Shaping a minibinder against a Bifidobacterium KTSC domain-containing protein

Target sequence: MSGRYSLPDGIGVPYHVPISDTESDLHIQVGDRFYGFVRESRLFDGRCEYTPLAPVGGYYEPVGDTQYPTLPEALAALADHLGDEDLKHRLEKES

Starting binder, a minibinder of 63 residues: HKFPSPLFFYILEGGKIRAKMVYDSEQMEKAIKHFEENEEEYKKNPYIYKAAKELIEEWRKLQ

Predicted complex (target, then binder):
């Protein structure tokens, strides 16, 4: 699973949870901690888009209105939203 | 398949199922009870229903 997404060392997708015929919530783990979700959506042409999810009022909700073409880009956006400059730079540098 | 320690649960609220942050065992047990009391509504989304049951099973193993 995680090798499919070209992520830096220490960042993985240990699980994903289908939530519909075309969408799955990808569980993002950084080190030994659950970091959050990225939603993977399969489009009608077979491509996937990725939407970062962050806590809003105790619930995981989409960050902004942007879908990204790769998981590293969506995760970098999630890190940026959370103010995690180190992870953001790691994803930009190693992608 | 194995889940990391649960840090969330799926909550039925206003006819919608959302992923809610869960901070301790008391909140998790309340979420599980809510799921059990509303199981028929959760079943309307087979994907979420399955995910919720798997989260409950992993939680019970840790207790």
């Amino acid at each position: 699973m995680s090798g499919r997404y070209s992520l830096p060392d220490g960042i993985g997708v240990p699980y994903h949870v289908p939530i519909s015929d075309t969408e799955s919530d990808l569980h993002i783990q950084v080190g030994d901690r659950f970091y959050g979700f990225v939603r993977e959506s399969r489009l009608f042409d077979g491509r996937c888009e990725y939407t970062p999810l962050a806590p809003v009022g105790g619930y995981y909700e989409p960050v902004g209105d942007t879908q990204y073409p790769t998981l590293p880009e969506a995760l970098a956006a999630l890190a940026d939203h959370l103010g995690d400059e180190d992870l953001k730079h790691r994803l930009e540098k190693e992608s | 398949h194995k889940f990391p320690s649960p840090l969330f649960f799926y909550i039925l609220e206003g006819g919608k199922i959302r992923a809610k942050m869960v901070y301790d065992s008391e909140q998790m047990e309340k979420a599980i009870k809510h799921f059990e009391e509303n199981e028929e509504e959760y079943k309307k989304n087979p994907y979420i229903y399955k995910a919720a049951k798997e989260l409950i099973e992993e939680w019970r193993k840790l207790q």

The site is made mostly of the target's strands. The binder's second strand runs alongside target G58 to E61, with backbone hydrogen bonds from binder A19 to target Y60 and from binder M21 to target G58. The binder's first strand reaches target F37 and Y59, and its second helix lies against target P18 to D21.

All structures here are computed, and all effects on binding are judged from those models without being measured. Each round makes one substitution in the working design, the best binder so far, and is compared with it.

Round 1. Consider E13Y. Is it predicted to raise, lower or preserve binding?

Result: It lowers predicted binding sharply. Binder E13, in the first strand, forms a hydrogen bond with target Y59. With tyrosine there, the complex can no longer be modelled with confidence, so the new contacts are unknown. A bulky, neutral ring may be a poor replacement for a flexible carboxylate next to another tyrosine. E13 stays.

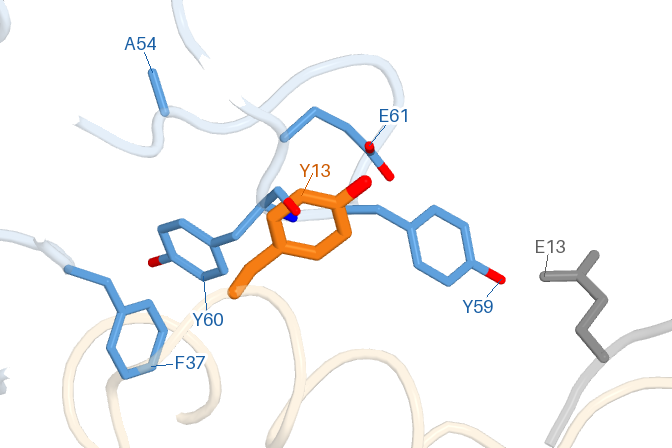
E13Y near target Y59, Y60 and E61, with the variant laid onto the earlier pose, the old side chain in gray, the new one in orange and target residues in blue. Dashes in these pictures mark polar contacts in a single prediction; a bond that most other predictions lack is treated as absent in the text.

Round 2. Is M21A a predicted upgrade?

Result: No, more of a sidegrade in the model. Binder M21 packs against target P55, G58 and Y60. Alanine gives up the packing on P55 and G58 but still touches Y60 and keeps the backbone hydrogen bond to G58. That bond needs no long side chain, which may be why trimming costs so little. The working design is unchanged.

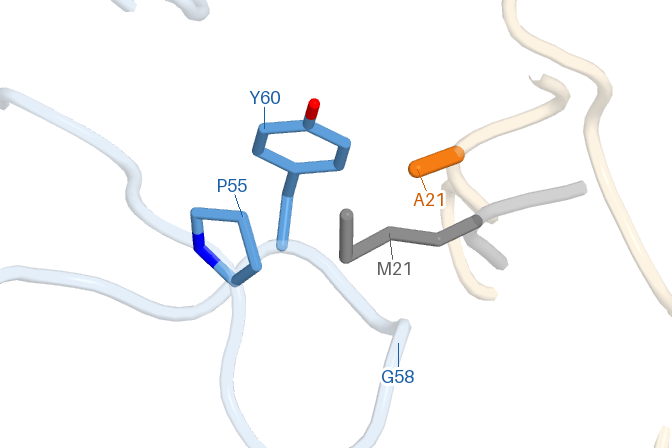
M21A beside target P55, G58 and Y60.

Round 3. Does Y47E raise predicted binding?

Result: It doesn't; it is predicted to lower it. Binder Y47, in the second helix, lies across target P18, I19, S20 and D21 and hydrogen bonds to D21. The glutamate variant has no reliable docked position. It lacks the broad ring and could bring a negative charge close to an aspartate, and either might explain the loss. Y47 is kept.

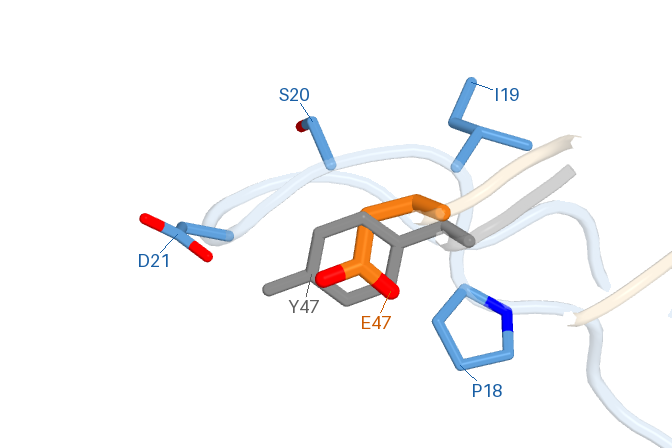
Y47E with target P18, I19, S20 and D21.

Round 4. Does the P4G variant gain or lose affinity compared with the working design?

Result: Neither; computed affinity is conserved. Binder P4 sits in a loop and only grazes target Q29, while glycine makes no lasting contact. There seems to be little here to lose, and P4 remains.

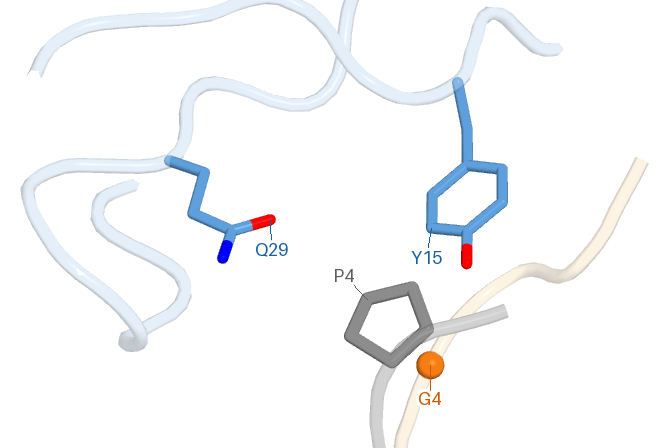
P4G with target Y15 and Q29.

Round 5. How does the F8H variant bind compared with the working design?

Result: It is predicted to bind about as well. Binder F8, in the first strand, rests on target F37. Histidine touches F34, F37 and Y60, and binder Y10 picks up packing on target D25. A flat ring of either kind appears to suit this aromatic patch, though the wider contact brings no clear benefit, perhaps because histidine is more polar. F8 stays.

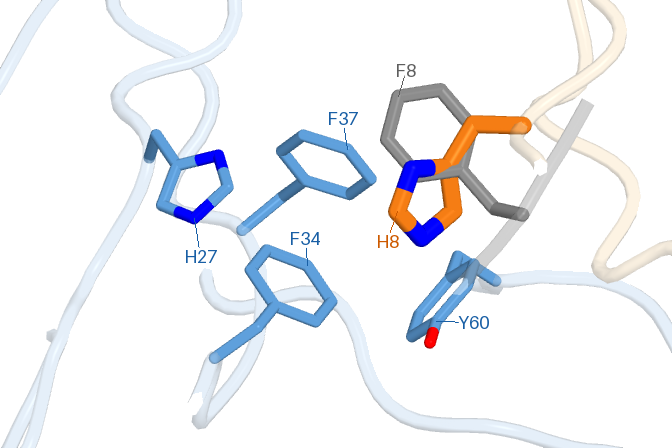
F8H among target H27, F34, F37 and Y60.

Round 6. Would the K2R variant bind less well than the working design?

Result: No, about as well, by prediction. Neither lysine nor arginine at this binder loop position holds a contact with the target, so exchanging one positive side chain for another leaves the interface much as it was. K2 is retained.

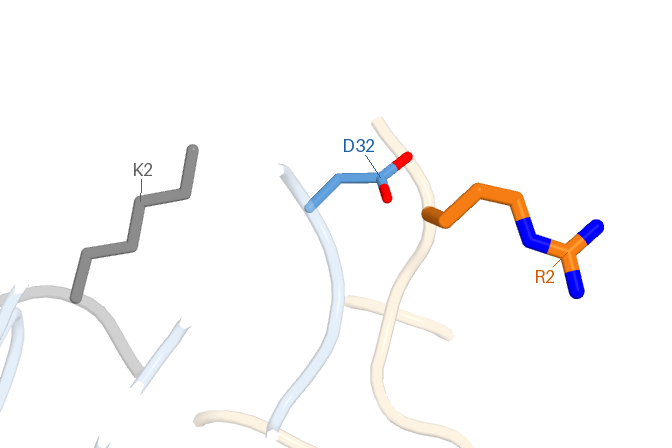
K2R with target D32, the old binder laid onto the new pose.

Round 7. Consider A51I. Is it predicted to raise, lower or preserve binding?

Result: It raises predicted binding. Binder A51, in the second helix, is barely within reach of target V17. Isoleucine packs against that valine, and binder Y10 also gains packing on target D25. The likely benefit is that a larger nonpolar side chain closes a gap over a hydrophobic residue. The Y10 contact also appeared in round 5 without a gain, so it is a less convincing explanation. A51I enters the working design.

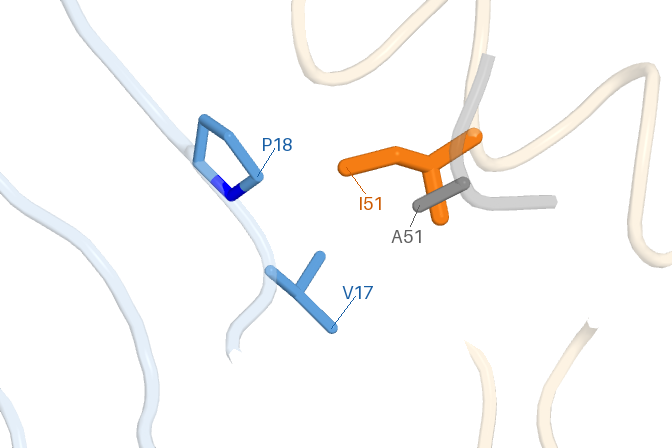
A51I next to target V17 and P18.

Round 8. Is I48L a predicted upgrade?

Result: No, a downgrade in the model. Binder I48, on the same helix, packs against target I19. Leucine fails to hold that contact, and binder N45 loses a hydrogen bond to the backbone of target I19. The two side chains are alike in size and hydrophobicity but branch at different carbons, so shape probably matters here. I48 stays.

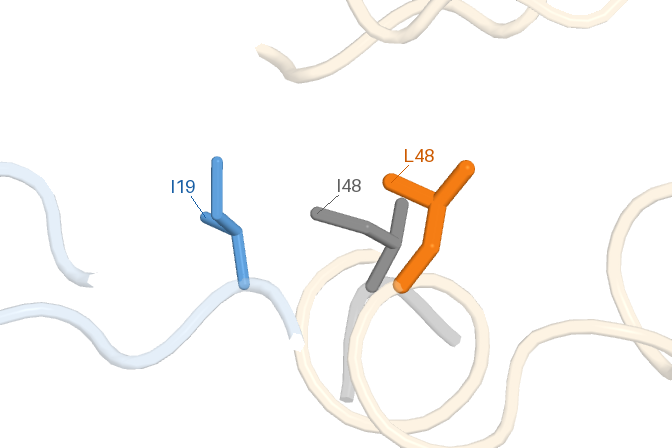
I48L beside target I19.

Round 9. Does K2P raise predicted binding?

Result: It doesn't; predicted binding is flat. In the current model binder K2 just brushes target Y15, and proline has no persistent contact. Removing the charge and stiffening the backbone make little difference, which suggests that this position lies outside the useful interface. The substitution is not adopted.

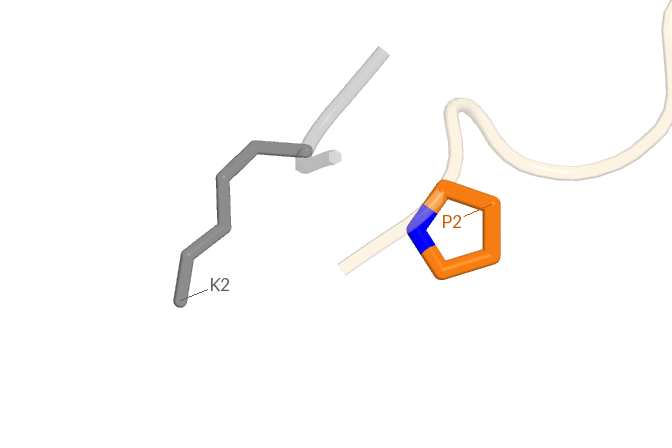
K2P, with the old binder laid onto the new pose and no target residue near enough to draw.

Round 10. Does the R18I variant gain or lose affinity compared with the working design?

Result: It loses a great deal of predicted affinity. Binder R18, in the second strand, lies against target Y59 and forms a salt bridge with target E61. Isoleucine yields no trustworthy model of the complex. Short, branched and uncharged, it cannot pair with the glutamate and probably cannot stretch along the tyrosine ring as arginine does. R18 is kept.

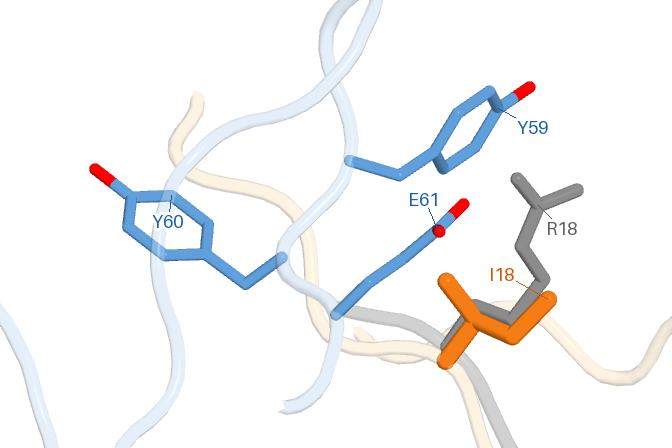
R18I with target Y59, Y60 and E61.

Round 11. How does the R18K variant bind compared with the working design?

Result: It is predicted to bind more weakly, though the drop is smaller than with isoleucine. Lysine preserves the packing on target Y59 but loses the salt bridge to target E61. Positive charge alone is apparently not enough, and the reach and broad hydrogen-bonding tip of arginine seem to be needed. R18 again stays.

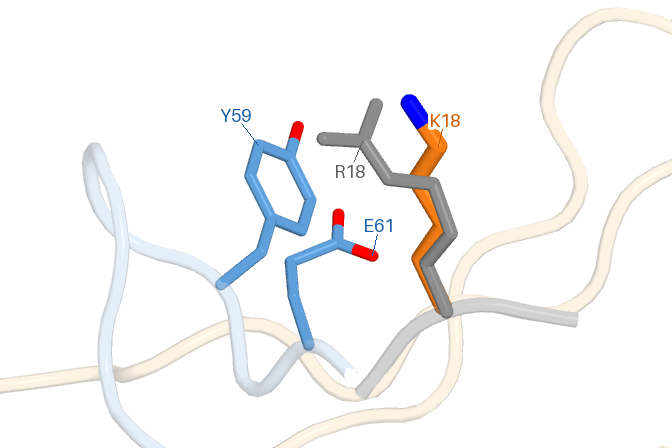
R18K with target Y59 and E61.

Round 12. Would the I17D variant bind less well than the working design?

Result: Yes, far less well, by prediction. Binder I17, in the second strand, makes only glancing contact with target I19 and R39, yet the aspartate variant cannot be placed on the target with confidence. Such light contacts do not explain so large a loss. Aspartate is a poor strand former and costly to bury, so it may disturb the binder's own structure. I17 remains.

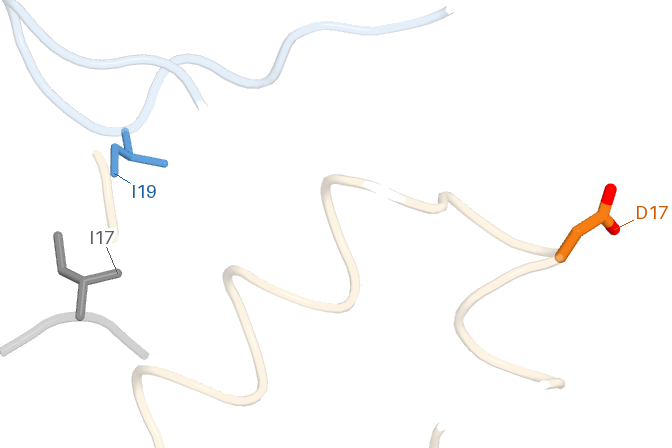
I17D near target I19, with the variant laid onto the earlier pose.

Round 13. Consider A19I. Is it predicted to raise, lower or preserve binding?

Result: It raises predicted binding. Binder A19 touches target Y60 and pairs with it backbone to backbone. Isoleucine keeps both interactions and also reaches target F37. It is well suited to strands and plausibly fills nonpolar space between the two rings. The gain comes even though binder N45 loses its hydrogen bond to the backbone of target I19 in this model. A19I joins A51I in the working design.

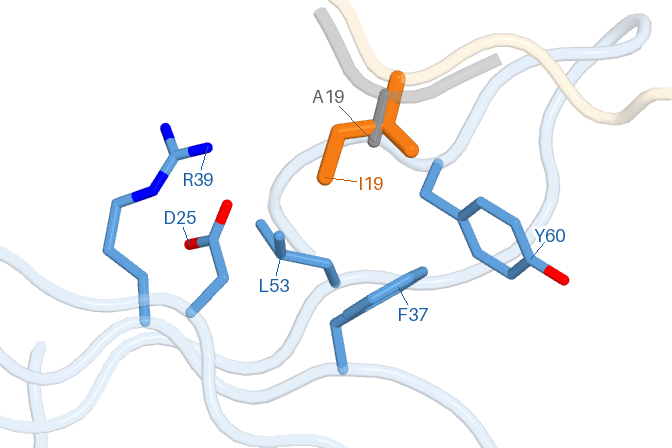
A19I among target D25, F37, R39, L53 and Y60.

Round 14. Is P4N a predicted upgrade?

Result: No, another modelled sidegrade. Binder P4 now rests against target H27, and asparagine gives up that contact without forming a stable new one. As with glycine, removing the proline has little effect, so its packing probably contributes little. P4 stays.

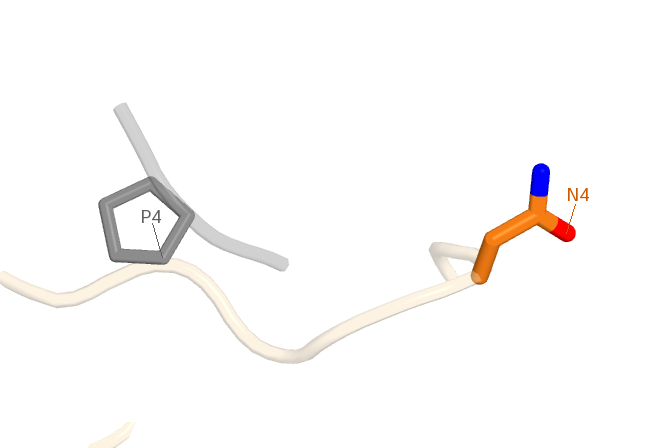
P4N, with the old binder laid onto the new pose and no target residue within drawing range.

Round 15. Does M21A raise predicted binding when made in the present working design?

Result: It does, in the model. Binder M21 here packs on target P55, G58, Y59 and Y60, and alanine retains only the backbone hydrogen bond to G58. Contacts also change elsewhere. Binder F8 gains target F34 and Y60, and binder I11 gains target Y59, while binder Y10 leaves target V17 and binder I19 no longer packs on target Y60.

The same substitution was neutral in round 2, before A51I and A19I were present. One reading is that, with those larger side chains in place, removing methionine lets the first strand settle closer to the target's aromatic residues. A substitution's value can depend on the rest of the design. M21A is carried forward.

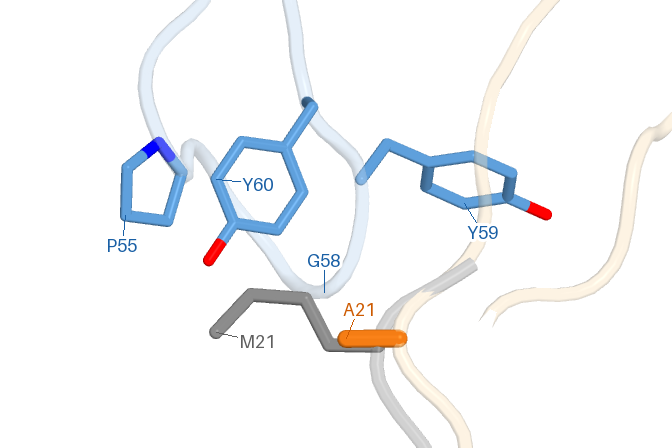
M21A with target P55, G58, Y59 and Y60.

Round 16. Does the A21P variant gain or lose affinity compared with the working design?

Result: It loses predicted affinity by a wide margin. Proline packs on target G58, Y59 and Y60, but the backbone hydrogen bond to G58 disappears. Binder I19 regains packing on target Y60, while binder F8, Y10 and I17 lose their packing on target Y60, D25 and I19, respectively. Proline has no backbone NH to donate and fits strands poorly, so broken strand pairing is the likely cause. Both methionine and alanine allow that bond. A21 stays.

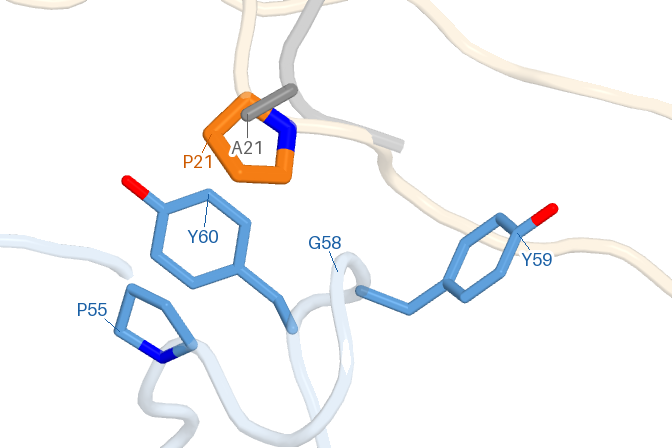
A21P against target P55, G58, Y59 and Y60.

Round 17. How does the Y10F variant bind compared with the working design?

Result: It is predicted to bind much more weakly. Binder Y10, in the first strand, packs on target I19 and D25 and hydrogen bonds to D25. Phenylalanine lacks the hydroxyl and touches target V17 instead, as the binder shifts its position. Binder F8 trades target Y60 for H27, and binder I19 picks up target V17 and D25. Binder I17 loses both its packing on target I19 and its backbone hydrogen bond to target R39. The hydroxyl therefore seems to help fix how the whole binder sits. Y10 is kept.

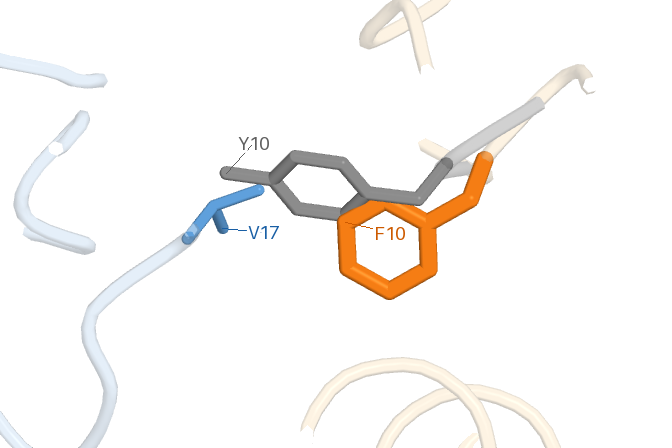
Y10F near target V17, with the old binder laid onto the new pose.

The best design overall is the one from round 15, carrying A19I/M21A/A51I. It is predicted to bind far better than the starting binder, and its interface is modelled with confidence.

Final sequence: HKFPSPLFFYILEGGKIRIKAVYDSEQMEKAIKHFEENEEEYKKNPYIYKIAKELIEEWRKLQ

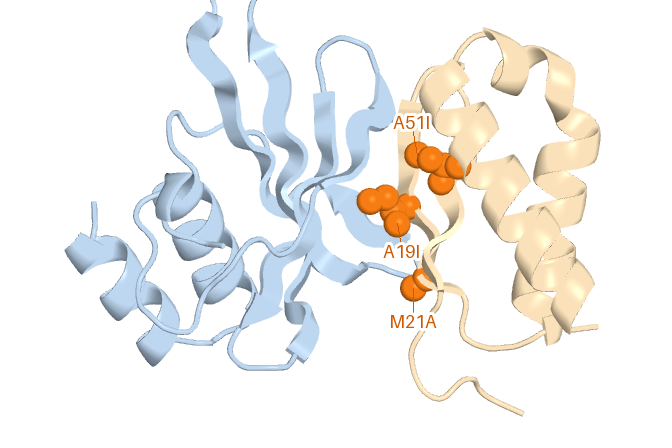
The whole final complex, with the target in pale blue, the binder in pale orange and the side chains that differ from the start as orange spheres.

For this target, the predictions favor a binder strand that pairs with the target backbone, from binder 19 to target Y60 and from binder 21 to target G58. They prefer isoleucine to alanine at binder 19, where it reaches target F37, and a small residue at 21 once 19 and 51 are enlarged. Around that strand, they favor arginine at binder 18 for target Y59 and E61, tyrosine at binder 10 for target D25, and isoleucine at binder 17. Either phenylalanine or histidine serves at binder 8, against the target's aromatic patch, and binder I11 and K20 add packing on target Y59.

On the binder's helix, the models favor tyrosine at 47 across target P18 to D21, and isoleucines at 48 and 51 against target I19 and V17. Binder loop positions 2 and 4 are indifferent to the substitutions tried.

The predictions argue against proline at binder 21, acidic residues at 17 or 47, and tyrosine at 13, although E13 has no steady target contact in the final model. They also warn against apparently mild swaps, since R18K, I48L and Y10F each give up a specific contact and lower predicted binding.